Mutating an antibody against a CGGC domain-containing protein

The target is a CGGC domain-containing protein from Eubacteriales: MDAVAILSCRKAAETCGGVDCLGFFHRRERSFSGRGDREMRLAAFATCNGCECDPASDEAFQKKLDKLSGAGVEEVHVAACVTGEKRACPRKEAILTALSARGLRVCLLEERA

The starting antibody Fv, numbered sequentially along each chain, is: VH: QVQLQESGPGLVKPSETLSLTCTVSGFDIGDDDLHWVRQAPGKGLEWLGVIILREITIYNTPFTSRLTISVDTSKNQFSLKLSSVTAADTAVYYCARFGPSNDDHWGQGTLVTVSS VL: EIVLTQSPDFQSVTPKEKVTITCRASQSRSSYLHWYQQKPDQSPKLLIKHASTRMSGIPSRFSGSGSGTDFTLTINSLEAEDAATYYCQQYYKLPWTFGQGTKLEIK

Modelled complex:
């Protein structure tokens, strides 16, 4: 059973409630597809700590990554509200870098062209 | 199934640019983080840098002015260019895909000698 | 930058003996540490991930332990094929760093 997490933008999550991201997980769509017989559990739905926070040095965000690792998460699916073209978080690159720096595999929920 | 293979000149003259290509099969390189690591003869492993999801490059501090990592997704290749080389850049160069959730994968390594 | 210091640098060992290699991190950053084995003229091979998780296909004689600043790799009955150089590697933050290596030889 693979433990995965979703990471969304804090600001967008206040409005959307995670409905689309959770839906993609339940239907095994987007980055959750193509897994064959591998079972997945959603261990966390997390948000960034805000656009004014530097993910690389913010202790609270780093502790959040520690909790993901403690839950067995090795793969984080990043929502389009972080990486998407229209409302990309200004911290997109810093967030992706902070995840990769901890050896977490980053999967993008938004399909690329 | 997953394979990485380094290619490029084995001999580079001082002050010139070292250029290597890593050819990947078994996954789309645009969807992963790809690293370069080197090892001088008789020495330990040195992490050079990473390209994250074909977009973000991070270089180890001593190399920020000389190193370029880039990707060509149409060829499933990524590359390293190291400018202004000296004898200290003589090393075996590895391309690698690290991942705690999956087996890590390394190329076989290629020796690049910097010599007149 | 997180500096990793291994001990010993070199050890000559008799088969079937227990071998312990240590890695000390300059900063206490939990269990974000890997152990690699590198045989002559080969690429590094991941043995132990996240301080203590043995990779698939790695013999049970290999184990890892520790957290914070002090980590150990143990080989509980050395085999001749275990002659190699062993590296610890931190993946807590970039730049990722490796220990200087521990070379094991068979007596």
């Amino acid at each position: 059973m693979d433990a995965v997490a979703i990471l969304s933008c804090r600001k967008a999550a206040e409005t959307c409630g995670g409905v689309d991201c959770l839906g993609f997980f339940h239907r095994r769509e987007r980055s959750f597809s193509g897994r064959g017989d591998r079972e997945m559990r959603l261990a966390a739905f997390a948000t960034c700590n805000g656009c004014e926070c530097d993910p690389a040095s913010d202790e609270a965000f780093q502790k959040k990554l520690d909790k993901l690792s403690g839950a067995g998460v090795e793969e984080v699916h990043v929502a389009a509200c972080v990486t998407g073209e229209k409302r990309a978080c200004p911290r997109k690159e810093a967030i992706l870098t902070a995840l990769s720096a901890r050896g977490l595999r980053v999967c993008l929920l938004e399909e690329r062209a | 199934q997953v394979q990485l293979q380094e290619s490029g000149p084995g001999l580079v003259k001082p002050s010139e640019t070292l250029s290597l290509t890593c050819t990947v099969s078994g996954f789309d390189i645009g969807d992963d983080d790809l690293h370069w690591v080197r090892q001088a003869p008789g020495k330990g492993l040195e992490w050079l840098g990473v390209i994250i999801l074909r977009e973000i490059t991070i270089y180890n501090t001593p190399f920020t002015s000389r190193l370029t990592i880039s990707v060509d997704t149409s060829k499933n290749q990524f590359s390293l260019k190291l400018s202004s080389v000296t004898a200290a850049d003589t090393a075996v160069y590895y391309c690698a895909r690290f991942g705690p959730s999956n087996d890590d994968h390394w190329g076989q390594g290629t020796l690049v000698t910097v010599s007149s | 930058e997180i500096v990793l210091t291994q001990s010993p640098d070199f050890q000559s060992v008799t088969p079937k003996e227990k071998v312990t290699i240590t890695c000390r991190a300059s900063q206490s950053r939990s269990s974000y540490l890997h152990w690699y084995q590198q045989k002559p003229d080969q690429s590094p091979k991941l043995l132990i991930k996240h301080a203590s998780t043995r990779m698939s296909g790695i013999p049970s004689r290999f184990s890892g332990s520790g957290s914070g600043t002090d980590f150990t790799l143990t080989i509980n009955s050395l085999e001749a094929e275990d002659a190699a150089t062993y590296y610890c590697q931190q993946y807590y933050k970039l730049p990722w760093t490796f220990g200087q290596g521990t070379k094991l030889e068979i007596k």

All structures and outcomes here are computed predictions, with no experimental check.

What does heavy S101G do in CDR-H3? It is predicted to be tolerated, and the starting design remains the incumbent. Heavy Ser101 rests against target Glu74 and hydrogen bonds to it through the backbone. Glycine gives up the packing but keeps the bond, which suggests that the serine side chain adds little.

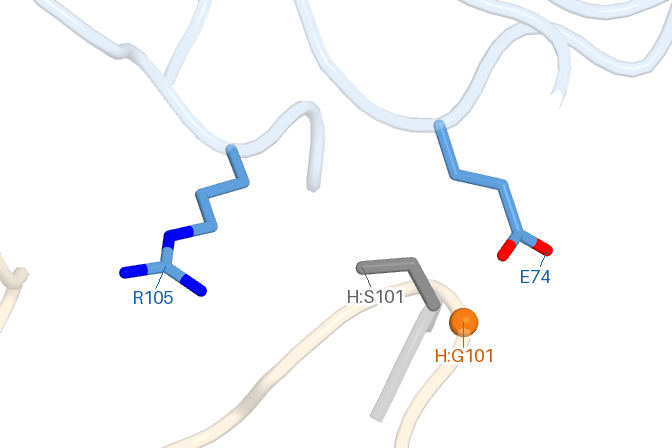
Heavy S101G, with the old side chain in gray, the new residue in orange, and target Glu74 and Arg105 in blue. Throughout, dashed lines are the polar contacts of just the one model drawn; the description keeps to bonds found in a majority of the models.

How does heavy F98L, in the same loop, fare? It scores above the starting design and becomes the incumbent. Neither phenylalanine nor the smaller leucine makes lasting contact with the target here, so the contacts do not explain the gain.

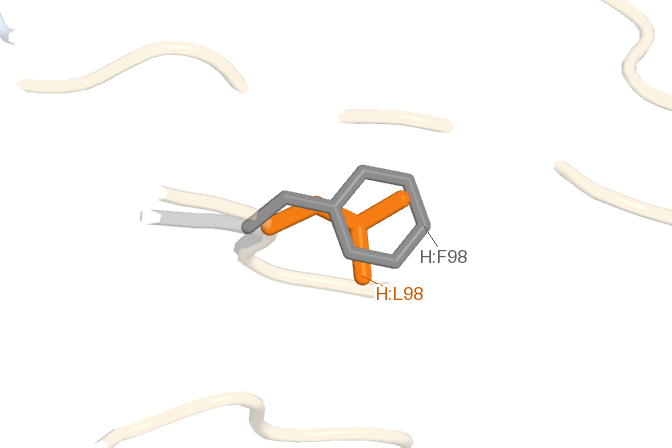
Heavy F98L, with no target residue near enough to draw.

What happens with heavy L53Y in CDR-H2? Predicted affinity decreases, and leucine stays. Heavy Leu53 lies against Val106 and Leu108, a hydrophobic patch on a target strand. Tyrosine keeps the Leu108 contact and hydrogen bonds to target Glu111, but leaves Val106. The new polar contact apparently cannot replace the fit of leucine.

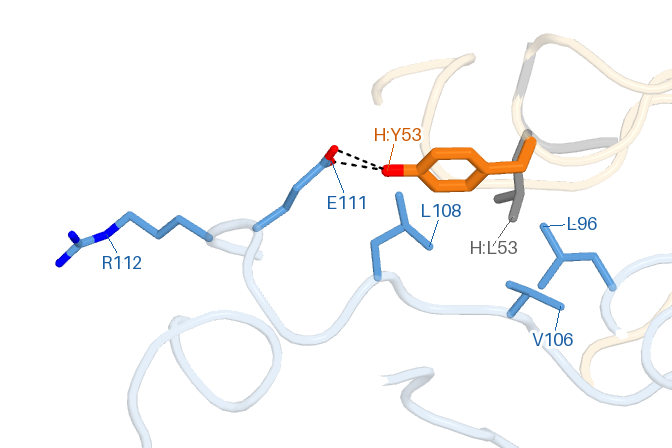
Heavy L53Y beside target Val106, Leu108 and Glu111.

Does light L94F in CDR-L3 make a difference? It is predicted to stabilize the complex and is carried forward with heavy F98L. Light Leu94 packs only against target Ala101, whereas phenylalanine also reaches Thr97 and Ser100 on the same helix. These short target side chains probably leave room for a broad ring to settle and bury more surface.

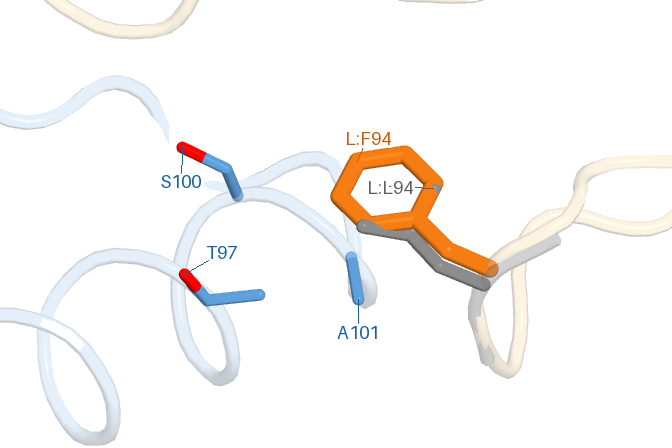
Light L94F with target Thr97, Ser100 and Ala101.

What about light F94I at that position? This mutant scores far below the incumbent, so phenylalanine is retained. Isoleucine touches target Ala101 but loses Thr97 and Ser100. Hydrophobicity alone seems insufficient, since a shorter, branched side chain does not cover the helix as the ring does.

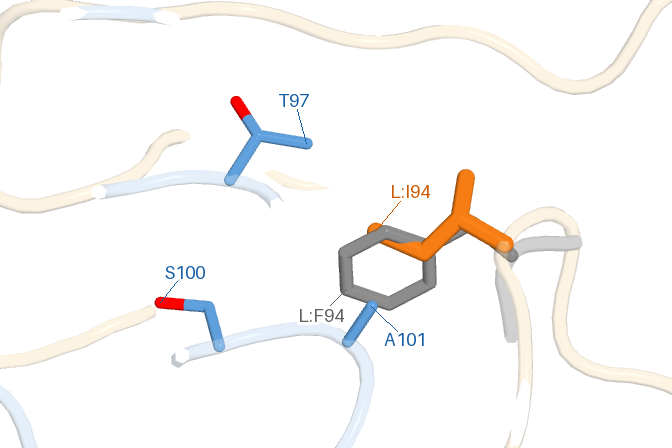
Light F94I beside target Thr97, Ser100 and Ala101.

How do light Y91D and light Y92W behave together? They are predicted to be severely damaging, and neither is kept. Light Tyr91 packs against target Arg102 and Gly103, which aspartate only grazes despite its charge complementing the arginine. Tryptophan preserves the packing and backbone hydrogen bond of light Tyr92 with Arg102, but loses the side-chain hydrogen bond. Either mutation, or both, could be responsible.

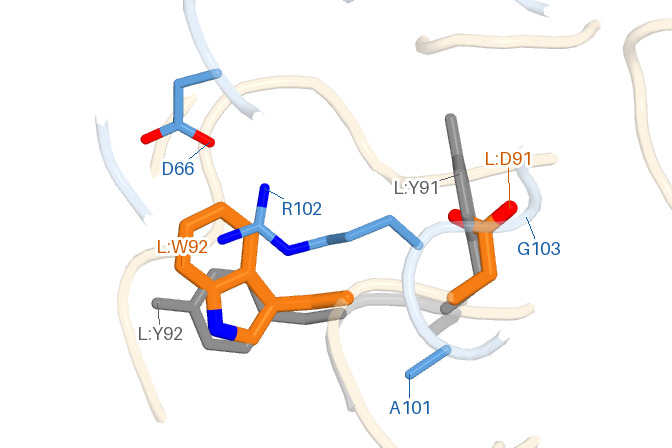
Light Y91D and Y92W with target Asp66, Ala101, Arg102 and Gly103.

What comes of pairing heavy D31Y with heavy P100S? Predicted affinity is about the same, and the incumbent stands. Heavy position 31 in CDR-H1 only skims the target around Arg105, Val106 and Arg112, whichever residue it holds. Heavy Pro100 packs against target Glu74, Gly103 and Arg105, while serine merely brushes Glu74. That packing may be dispensable, or the mutations may offset each other.

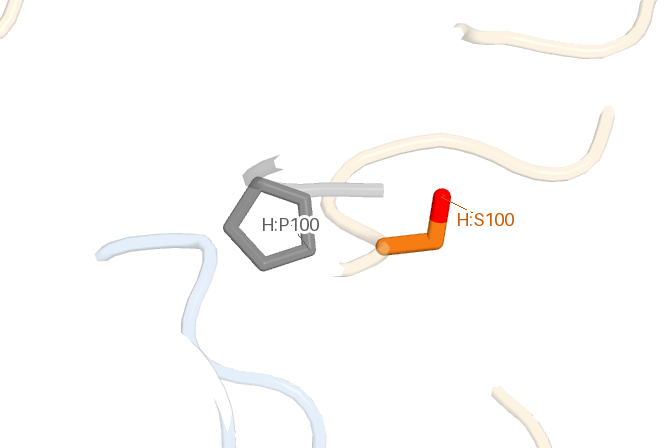
Heavy P100S, with the old binder overlaid on the new pose and no target residue close enough to draw.

What is the effect of light F94D? It is expected to hurt greatly and is discarded. The mutant has no reliably predicted placement on the target, so its contacts cannot be read. Plausibly, a small charged group that is costly to strip of water makes a poor substitute for the ring covering target Thr97, Ser100 and Ala101.

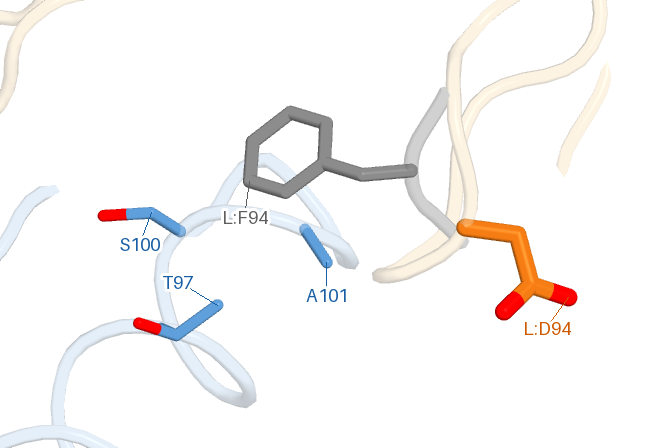
Light F94D overlaid on the earlier design's pose, with target Thr97, Ser100 and Ala101.

Where do heavy I58V and heavy R97Y leave the design? The pair scores about level with the incumbent and is not adopted. Valine, one carbon smaller than heavy Ile58, retains only a faint contact with target Thr97. Replacing heavy Arg97 removes a positive charge near target Arg105, though the tyrosine finds no steady partner. Reduced repulsion might balance reduced packing, or both might matter little.

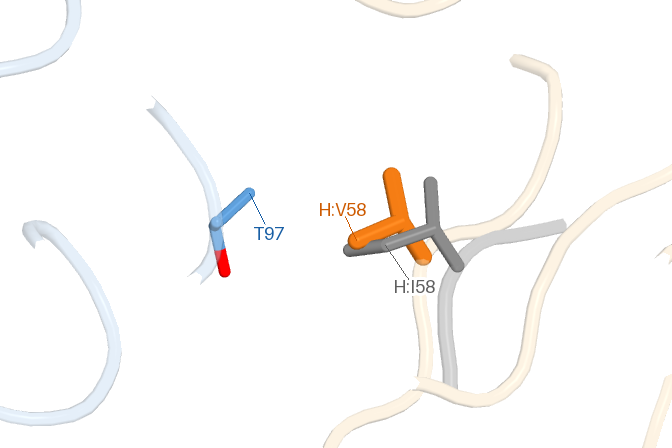
Heavy I58V next to target Thr97.

How does heavy P100D compare? It is predicted to destabilize the complex, so proline remains. Aspartate keeps the contact with target Gly103 and adds a hydrogen bond between their backbones, but loses the packing against target Glu74 and Arg105. Serine also lost packing and was tolerated, albeit alongside another mutation, so the trouble may be a negative charge near Glu74.

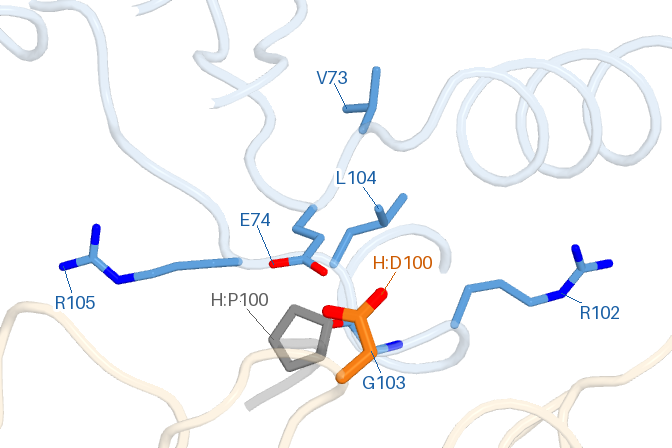
Heavy P100D among target residues including Glu74, Gly103 and Arg105.

What follows from light F94H? Predicted affinity decreases, and the incumbent is unchanged. Histidine still packs against target Ser100 and Ala101, and adds hydrogen bonds to Ser100 and the backbone of Ala101. However, target Thr97 loses its packing with both this residue and heavy Ile52. Nonpolar coverage of the helix appears to be worth more here than extra hydrogen bonds.

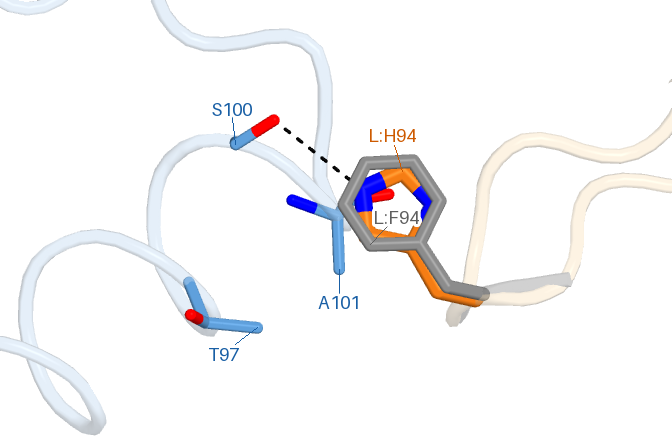
Light F94H with target Thr97, Ser100 and Ala101.

How does the design respond to heavy L53W? The mutant scores below the incumbent and is set aside. Tryptophan packs against target Val106, Leu108 and Glu111 and hydrogen bonds to the Val106 backbone, but lacks the bond from the leucine backbone to target Arg112. Elsewhere, heavy Ile52 leaves target Thr97, and light Tyr32 loses its hydrogen bond to target Arg102. As with tyrosine, the ring may be too bulky for this spot.

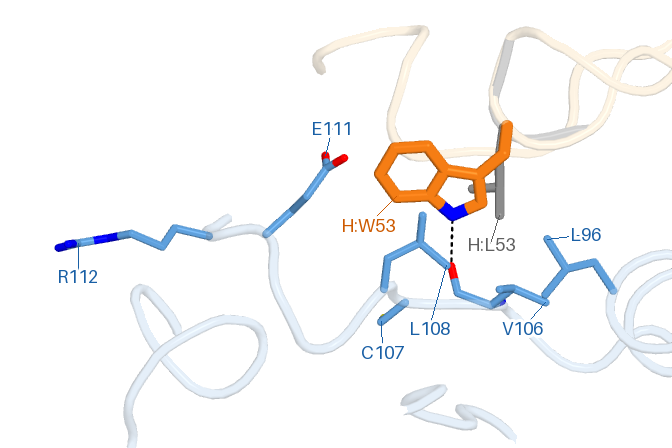
Heavy L53W beside target Val106, Leu108, Glu111 and Arg112.

What do heavy D32Y and light K93G do in combination? They are predicted to be advantageous, and both enter the incumbent. Heavy Asp32 forms a salt bridge with target Arg105, whereas tyrosine packs against that arginine, as aromatic rings often do. Light position 93 hardly reaches target Ala101 before or after. Heavy Arg97 also no longer sits close to the like charge of Arg105, while light Tyr32 loses its hydrogen bond to target Arg102. The gain could reflect the new arrangement around Arg105 or the backbone freedom of glycine, but neither mutation is tried alone.

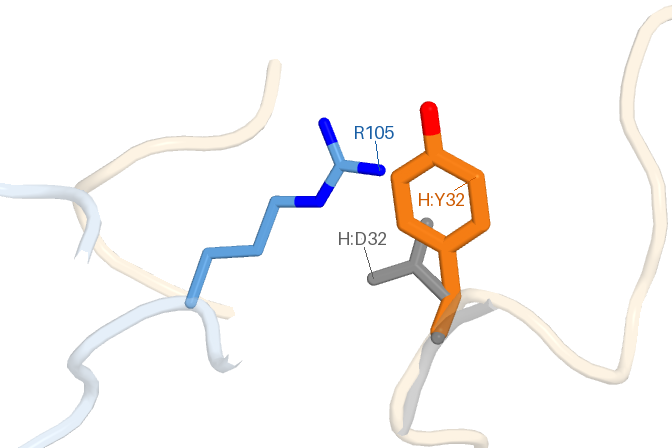
Heavy D32Y with target Arg105.

What does heavy I58V do by itself? It is predicted to be tolerated, with no clear gain, so isoleucine stays. Packing against target Thr97 again fades to a slight touch, and heavy Ser101 stops packing against target Glu74. The extra reach of isoleucine seems to contribute little.

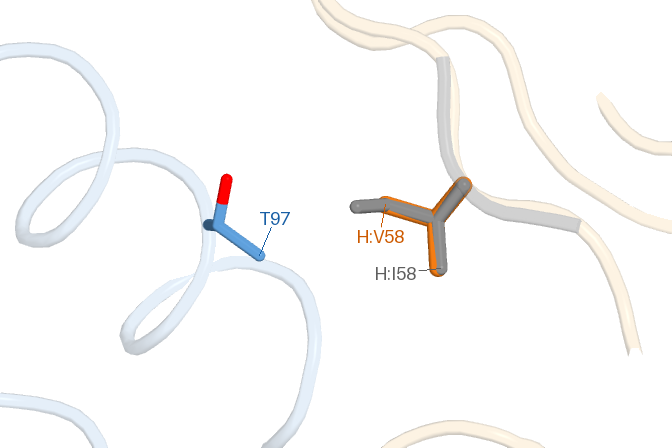
Heavy I58V beside target Thr97.

What happens when heavy D33H accompanies light W96D? Predicted affinity decreases sharply, and both are dropped. Histidine keeps the hydrogen bond of heavy Asp33 to target Ser100, packs against it, and bonds to the backbone of target Leu104. Aspartate loses all that light Trp96 provides: packing against target Ala101 and Gly103 and a hydrogen bond to the Ala101 backbone.

Other contacts shift too. The backbones of heavy Asp31 and light Gly93 gain bonds to target Arg105 and Ala101, respectively. Heavy Ile52 leaves target Thr97, heavy Glu55 loses its salt bridge to target Lys92, and light Tyr92 loses its backbone bond to target Arg102. Removing tryptophan is a plausible cause, but the effects cannot be separated.

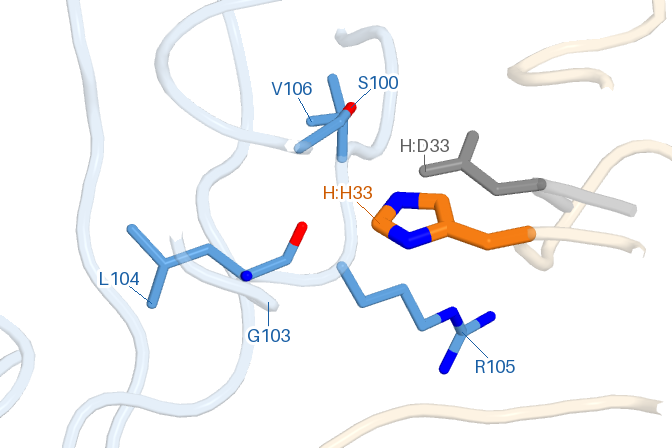
Heavy D33H with target Ser100, Gly103, Leu104, Arg105 and Val106.

Does light Y92K change the picture? It scores about the same as the incumbent, which keeps tyrosine. Lysine preserves the packing and backbone hydrogen bond with target Arg102 despite their like charges, suggesting that a ring is optional here. Light Tyr32 regains its bond to Arg102, and heavy Pro100 trades target Gly103 for Arg105. Packing is lost between heavy Ser101 and target Glu74, and between light Tyr91 and target Gly103.

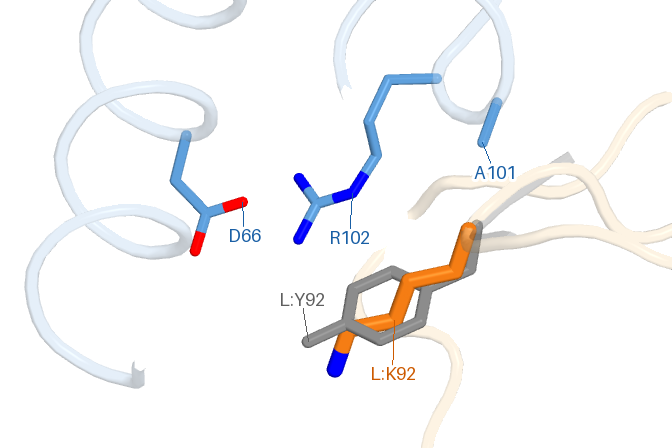
Light Y92K with target Asp66, Ala101 and Arg102.

Which design is best overall? It carries heavy D32Y and F98L with light K93G and L94F, and scores far above the start, with a confidently predicted interface. Its sequence is: VH: QVQLQESGPGLVKPSETLSLTCTVSGFDIGDYDLHWVRQAPGKGLEWLGVIILREITIYNTPFTSRLTISVDTSKNQFSLKLSSVTAADTAVYYCARLGPSNDDHWGQGTLVTVSS VL: EIVLTQSPDFQSVTPKEKVTITCRASQSRSSYLHWYQQKPDQSPKLLIKHASTRMSGIPSRFSGSGSGTDFTLTINSLEAEDAATYYCQQYYGFPWTFGQGTKLEIK

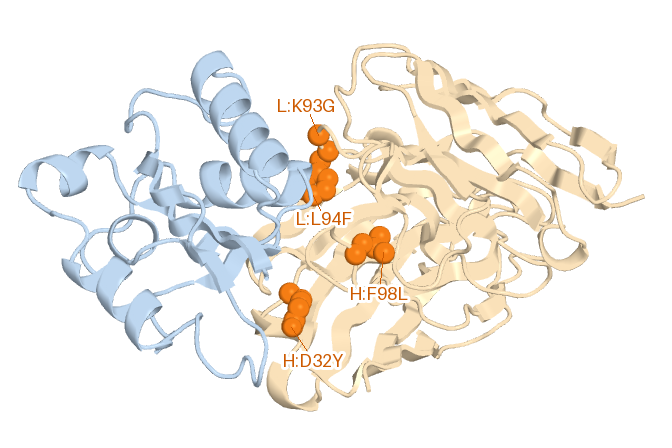
The whole final complex, with the target in pale blue, the binder in pale orange, and side chains that differ from the start as orange spheres.

What does this target want from a binder? The predictions most clearly favor a nonpolar aromatic ring at light position 94, spanning target Thr97, Ser100 and Ala101. At heavy position 53 they favor leucine over larger aromatics against target Val106 and Leu108. Leucine is also preferred to phenylalanine at heavy position 98, for unclear reasons.

Evidence from paired mutations supports light Tyr91 against target Arg102, light Trp96 over target Ala101 and Gly103, and heavy Tyr32 against target Arg105 together with light Gly93. The modelled interface also retains polar links whose separate value is untested: heavy Asp33 to target Ser100, heavy Glu55 to target Lys92, light Tyr32 to target Asp66 and Ser69, and light Lys49 to target Glu74.

There is some latitude at heavy positions 58 and 101 and light position 92. The predictions disfavor isoleucine, histidine or aspartate at light position 94, aspartate at heavy position 100, and probably aspartate in place of light Tyr91 or Trp96. Across these mutants, they tend to favor preserving close packing over trading it for new hydrogen bonds.